Engineer: A lysine sits in a loop near a tryptophan on our target, a SnoaL-like domain-containing protein. How does the starting nanobody meet that site?

Target: MTAKELVKDFYKSNAFLDSKLLDIYMHADVSLDWNSSKGFIQMNKEEMVKIIDQMSKAYHSSRIYITHLLEDNNKITVRYNHYVKTIENPREEMILANFMVIWEIKDEKLYRGFQMSQLS

Nanobody binder: QVQLVESGGGLVQAGGSLRLSCAASGSISNMIEVGWYRQAPGKQREVVATSLFGYFTFYADSVKGRFTISRDNDKNTVDLQMNNLKPEDTADYYCRAVRGSPRGSSTDYWGQGTQVTVSS

Computed backbone of the complex, before any changes:
């Protein structure tokens, strides 16, 4: 599986609502640096599990729309839109945010992410 | 349409505590952001504390360690526990909620505010 294929498969997976899937994609020592409109967030794997578990309680569905997927060696850049439907209003899809992320791959896993988002 | 109503403001001595509450007329579970802002006389409105995606929290440096934001999706409330209050915390405090839409626009909801006065 190429680095580009690995990243694409992760964003197409149900991992955003099912934390058990993280071990398929994430390096044990993964970190994500995220500059949001409200501030800087840094997450390791344990924190990702907690966030996904919380998302699964709020959202019925999660849909990633990849607009761009670019590769340079072991760095993969993804620009994507993240849409959800809440359990409370399952007929209404809303956008969480638009994202751009650079992933560095190690041992065929996602190892270091550098993410920015807008609309939050 | 969501309306936000703040309560809990008042006069308190320095070192004291207050708990502000923001009651929403509708669901807050599908808001991408809920939070508290404040405006002191003659100053610009500033962020105090926000909750992003229901689980990331951000605090202004001046309030870190003293203020705690919390949300209750069952009651549709967002609370701000303010401890160790200082005269410089004197301001009008406003609740804000932000809803995203499928087309990427957002809708801001603001409360009318509640006054907090901290005497020395």
């Amino acid at each position: 599986m190429t680095a580009k294929e690995l990243v694409k498969d992760f964003y197409k997976s149900n991992a955003f609502l099912d934390s058990k899937l993280l071990d398929i994609y994430m390096h044990a020592d993964v970190s994500l640096d995220w500059n949001s409109s409200k501030g800087f967030i840094q997450m390791n794997k344990e924190e990702m599990v907690k966030i996904i578990d919380q998302m699964s309680k709020a959202y019925h569905s999660s849909r990633i729309y990849i607009t761009h997927l670019l590769e340079d060696n072991n760095k993969i850049t993804v620009r994507y839109n993240h849409y959800v439907k809440t359990i409370e209003n399952p007929r209404e899809e809303m956008i969480l945010a638009n994202f751009m992320v650079i992933w560095e791959i190690k041992d065929e896993k996602l190892y270091r992410g550098f993410q920015m988002s807008q609309l939050s | 349409q969501v309306q936000l109503v703040e309560s809990g403001g008042g006069l308190v001595q320095a070192g004291g505590s207050l708990r502000l509450s923001c009651a929403a007329s509708g669901s807050i579970s599908n808001m991408i952001e809920v939070g508290w802002y404040r405006q002191a006389p003659g100053k610009q409105r500033e962020v105090v504390a926000t909750s992003l995606f229901g689980y990331f929290t951000f605090y202004a440096d001046s309030v870190k360690g003293r203020f705690t934001i919390s949300r209750d999706n069952d009651k549709n409330t967002v609370d701000l526990q303010m401890n160790n209050l200082k005269p410089e915390d004197t301001a009008d405090y406003y609740c804000r909620a932000v809803r995203g839409s499928p087309r990427g626009s957002s809708t801001d909801y603001w409360g009318q505010g509640t006054q907090v006065t901290v005497s020395s």

Analyst: Numbering sequentially along each chain, the binder's E33 forms a salt bridge with that lysine, K38. CDR2 lies against the target's W34 and nearby hydrophobic residues, while CDR1 reaches the loop around target E88. Nothing here is measured: the structures and all effects on binding come from a model.

Engineer: How does S29P/Y55S affect the bound state?

Analyst: It is predicted to be stabilised, and this variant becomes the parent sequence. In CDR1, proline trades a hydrogen bond to target E88 for packing on N89. In CDR2, serine keeps tyrosine's contacts with the target's helical I51 and Q54 but loses M55. Binder S101 also gains a backbone hydrogen bond to target I95. With both mutations made together, neither can take the credit.

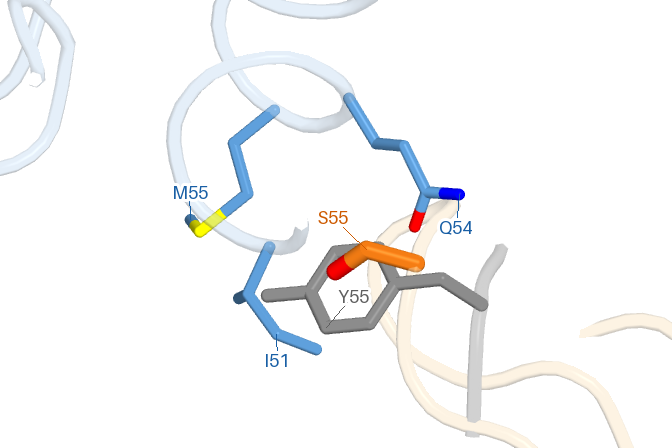
Y55S, with the old side chain gray, the new one orange, and target I51, Q54 and M55 blue. These views use one predicted model apiece and draw its polar contacts as dashes; the description keeps to bonds found in a majority of the models.

Engineer: Is F58Y better, worse or the same as the parent sequence?

Analyst: Far worse, by prediction. This CDR2 phenylalanine rests on target K38, G39 and I41, and with tyrosine the model cannot settle on a pose. The added hydroxyl may be hard to accommodate against that surface.

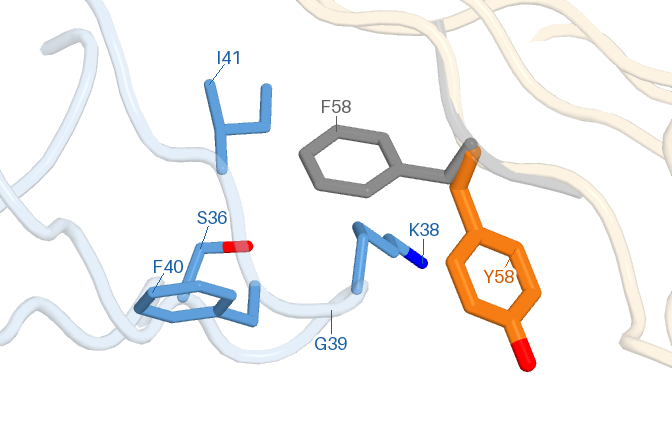
F58Y laid onto the parent's pose, near target K38, G39 and I41.

Engineer: What would F53E do to target engagement?

Analyst: Probably weaken it greatly. F53, also in CDR2, packs against target W34 and L96, and the variant has no reliable placement. A carboxylate would be costly to bury among those nonpolar side chains.

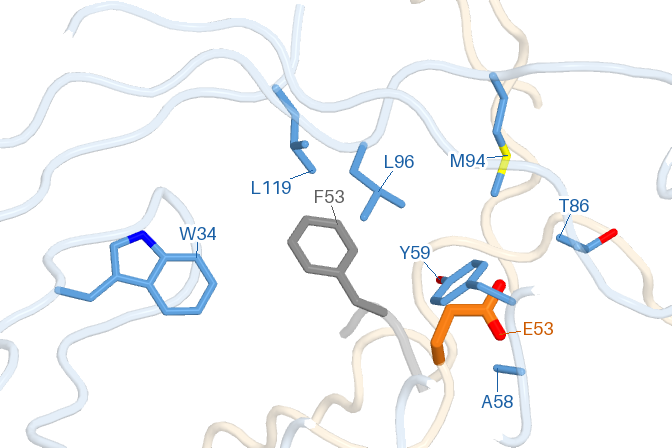
F53E laid onto the parent's pose, near target W34, Y59 and L96.

Engineer: What is the impact of E33R on the bound state?

Analyst: It is predicted to be strongly destabilised, with no dependable pose. The CDR1 glutamate packs against target K38 and pairs with its charge. Arginine presumably replaces that attraction with repulsion.

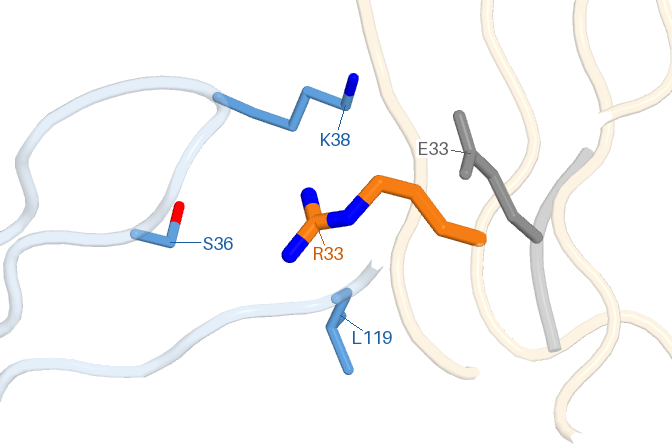
E33R beside target S36, K38 and L119.

Engineer: How does F56Y compare with the parent sequence?

Analyst: It is predicted to be much worse, and its position on the target is uncertain. F56 in CDR2 nestles among target W34, I41, M43 and I51. Such hydrophobic surroundings probably offer a hydroxyl little room and no partner.

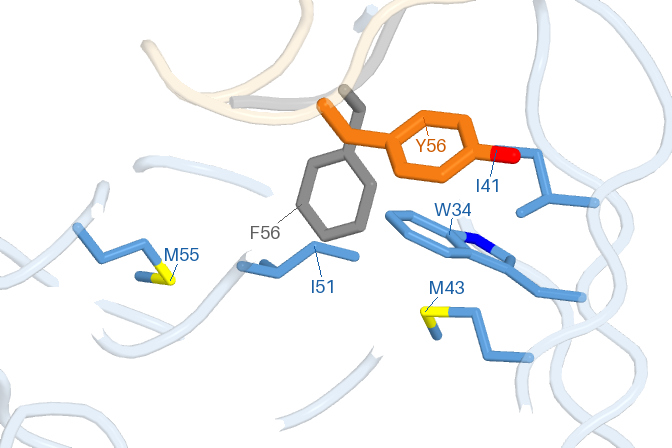
F56Y among target W34, I41, M43 and I51.

Engineer: What do you expect of engagement with F58H?

Analyst: Probably far weaker engagement. Phenylalanine's packing on target K38, G39 and I41 again gives way to an unresolved pose. Histidine and tyrosine both bring polarity, which suggests this spot prefers a nonpolar ring.

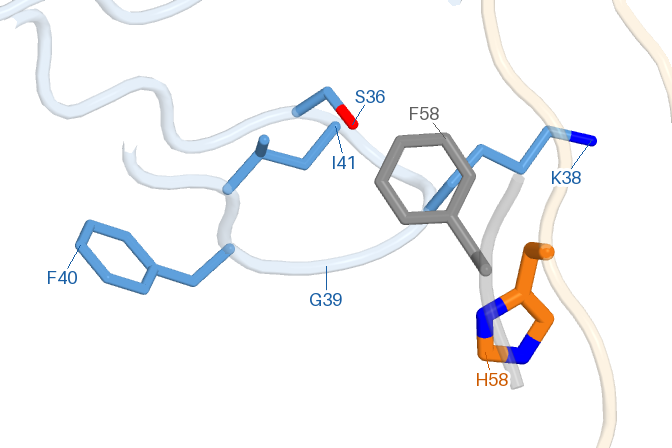
F58H beside target K38, G39 and I41.

Engineer: And the bound state with N30Q?

Analyst: It is stabilised in the model, so N30Q joins the parent sequence. In CDR1, asparagine hydrogen bonds to target N89 and E92 and packs on M94, whereas the longer glutamine rests on T86. That exchange does not obviously explain the gain.

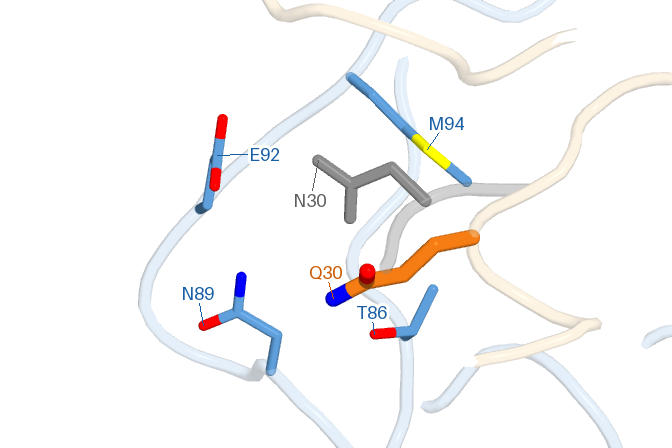
N30Q near target T86, N89, E92 and M94.

Engineer: Is F53L better or worse than this new parent sequence?

Analyst: Far worse, as modelled, with no trustworthy pose to replace the packing on target W34 and L96. Leucine is hydrophobic, yet fares badly like glutamate, so the size and flat face of the ring probably matter.

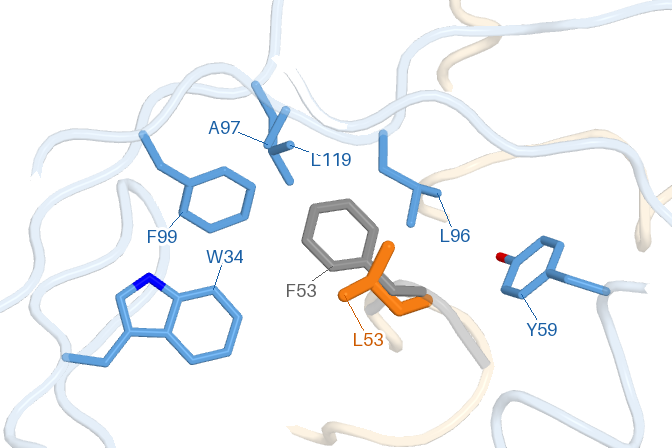
F53L near target W34, L96 and F99.

Engineer: Can you predict the consequence of S101E for engagement?

Analyst: It is probably weaker. Serine's backbone, in CDR3, hydrogen bonds to the backbone of target I95, while glutamate only grazes that residue. Binder F53 gains contact with target F99, but binder I32 loses target M94. The larger, charged side chain may disturb how the loop meets the strand.

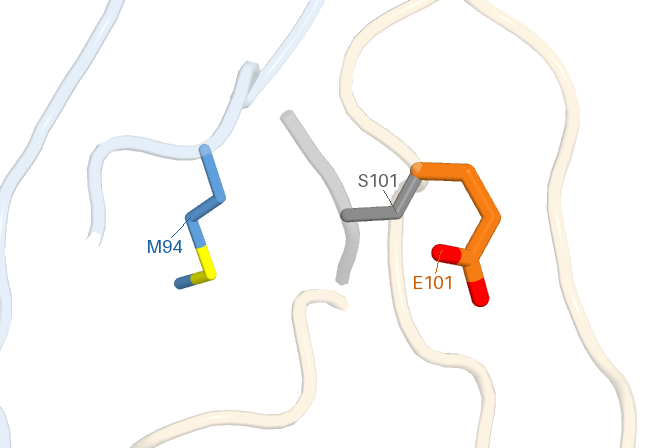
S101E beside target M94.

Engineer: How does the bound state respond to P102V/R103H?

Analyst: The model has it destabilised. In CDR3, valine packs on target E92 and M94, which proline only brushes, and histidine loses arginine's faint contact with I95. Binder Q30 gains contacts, but binder I32 and L52 lose their packing on target M94 and W34, respectively. Those losses may outweigh the gains, though neither mutation can be singled out.

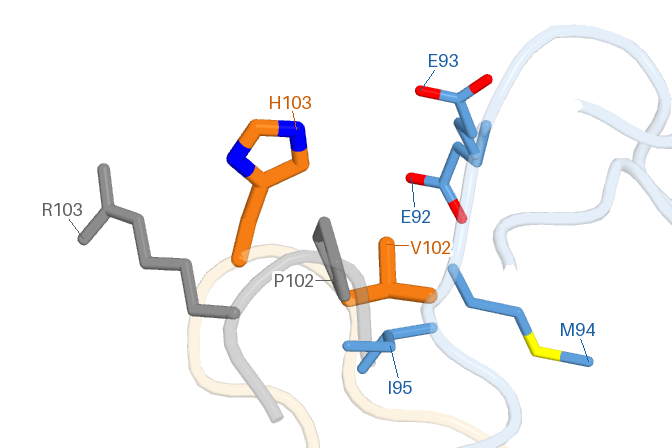
P102V/R103H near target E92, M94 and I95.

Engineer: Where does the reversion S55Y stand against the parent sequence?

Analyst: It is predicted to be far worse. Tyrosine keeps serine's contacts with target I51 and Q54 and adds K50. However, binder L52 loses target W34, and the backbone bond from binder S101 to target I95 disappears. The bulky ring may keep the rest of the binder from seating well.

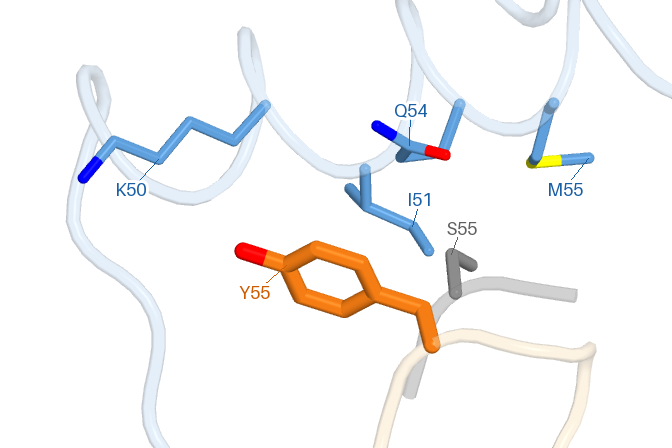
S55Y against target K50, I51, Q54 and M55.

Engineer: What follows for engagement from S27D?

Analyst: Probably weaker engagement. Either residue at this CDR1 position only skims target E88, so the contacts say little. Repulsion between the two carboxylates is a possible cause.

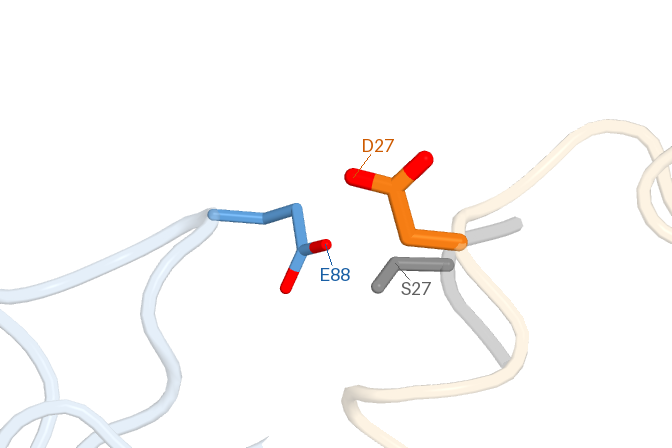
S27D near target E88.

Engineer: How would you characterise the bound state with S55I?

Analyst: Stabilised, in the prediction, and the parent sequence takes up S55I. Isoleucine keeps serine's contacts with target I51 and Q54 and adds M55. Binder S27 and Q30 gain hydrogen bonds to target N89 and E92, respectively, though binder I32 loses target M94. A compact hydrophobe plausibly covers the helix better than serine, without tyrosine's bulk.

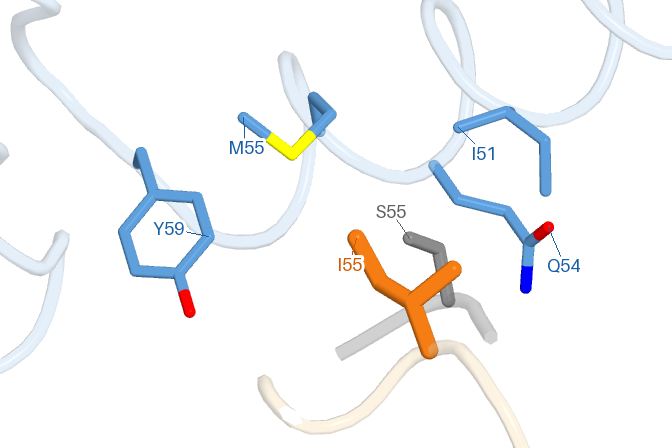
S55I against target I51, Q54 and M55.

Engineer: Is S101P better, worse or the same?

Analyst: Worse, the model says, and the binder adopts a different pose. Serine now has only slight contact with target I95, and proline merely brushes M94, I95 and L96. As glutamate also loses out, this CDR3 position may need something small and flexible.

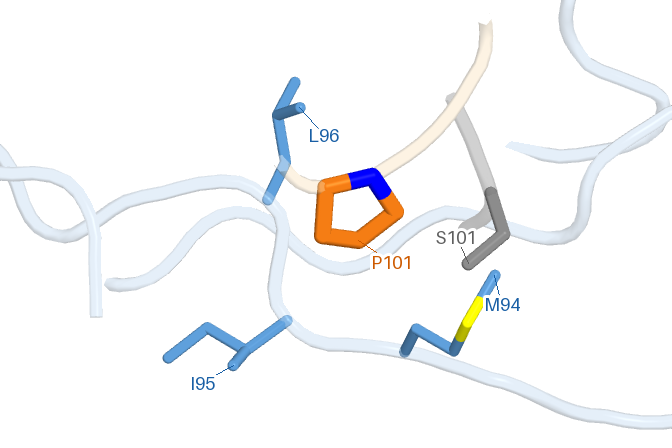
S101P near target M94, I95 and L96, with the old binder laid onto the new pose.

Engineer: What does G100S mean for engagement?

Analyst: Probably stronger engagement, and it enters the parent sequence. Glycine hardly reaches target I95, whereas serine packs on it and hydrogen bonds to its backbone. That likely anchors CDR3 to the strand, although binder F53 loses contact with target S120.

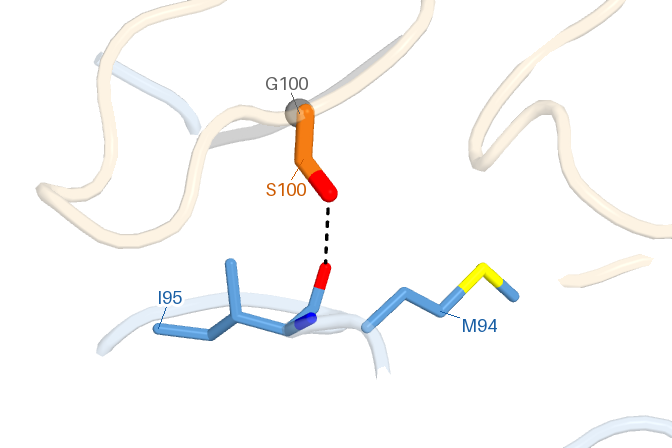
G100S beside target M94 and I95.

Engineer: What happens to the bound state with L52Y/F58Y?

Analyst: It is predicted to be destabilised. Both CDR2 tyrosines still touch target K38, but position 52 loses W34, and position 58 loses G39 and I41. Binder R99 also loses its salt bridge to target E92, while smaller contacts appear elsewhere. F58Y fares badly alone in an earlier parent sequence, so the share due to L52Y is unclear.

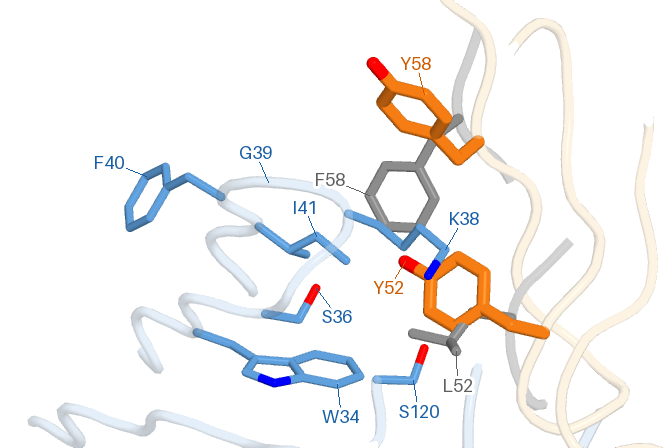
L52Y/F58Y near target W34, K38, G39 and I41.

Engineer: How does R96G rank against the parent sequence?

Analyst: Far worse, by prediction. Arginine, at the base of CDR3, sits near the like charge of target K38, and glycine makes no lasting contact. The pose shifts, with binder I32 losing target L119 and binder L52 losing target K38. Removing a repulsion cannot explain that, so arginine may be supporting the binder's own loops.

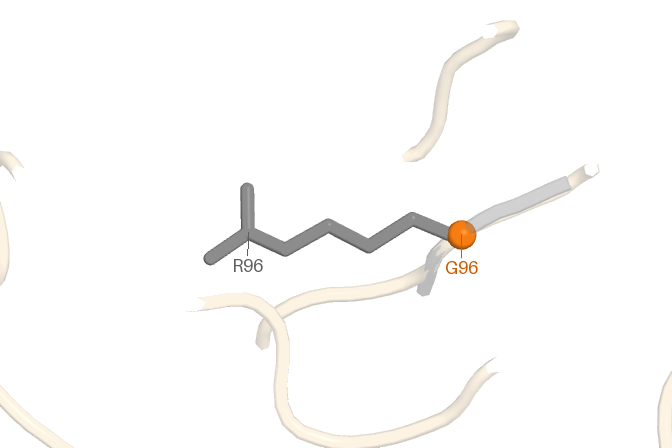
R96G with the old binder laid onto the new pose and no target residue close enough to draw.

Engineer: What would you predict for engagement with E33Q?

Analyst: Probably much weaker engagement. Glutamate's packing and salt bridge with target K38 vanish, glutamine finds no stable partner, and the pose changes. Glutamine has nearly the same shape, so this result, together with E33R, points to the negative charge itself.

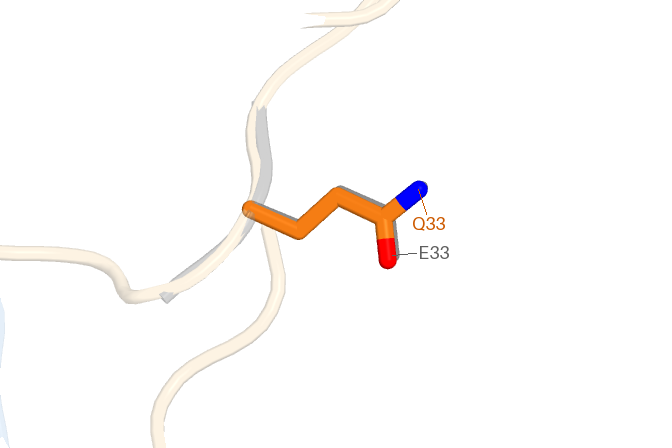
E33Q with the old binder laid onto the new pose and no target residue near enough to draw.

Engineer: Which design comes out best overall?

Analyst: The one carrying S29P/N30Q/Y55I/G100S relative to the start. It is predicted to bind far better than the starting nanobody, and the model is confident of its interface.

Final sequence: QVQLVESGGGLVQAGGSLRLSCAASGSIPQMIEVGWYRQAPGKQREVVATSLFGIFTFYADSVKGRFTISRDNDKNTVDLQMNNLKPEDTADYYCRAVRSSPRGSSTDYWGQGTQVTVSS

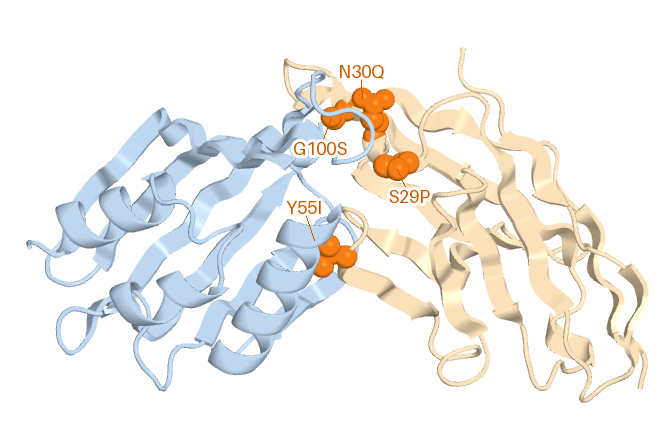
The final complex, with the target pale blue, the binder pale orange and the side chains that differ from the start as orange spheres.

Engineer: So what does this target want from a binder?

Analyst: The predictions favor a negative charge at binder position 33, facing target K38, and phenylalanines in CDR2: F53 on target W34 and L96, F56 among W34, I41, M43 and I51, and F58 over K38, G39 and I41. They also favor a compact hydrophobe at binder position 55 against the target's helix, glutamine at 30 by the target's N89 loop, and serine at 100 to hydrogen bond to the backbone of target I95. Binder R96 and S101 are best kept, even though their direct contacts look unpromising.

The predictions argue against neutralising or reversing the charge at binder position 33, making those phenylalanines smaller or more polar, putting tyrosine at 55, or adding an acid at 27 near target E88.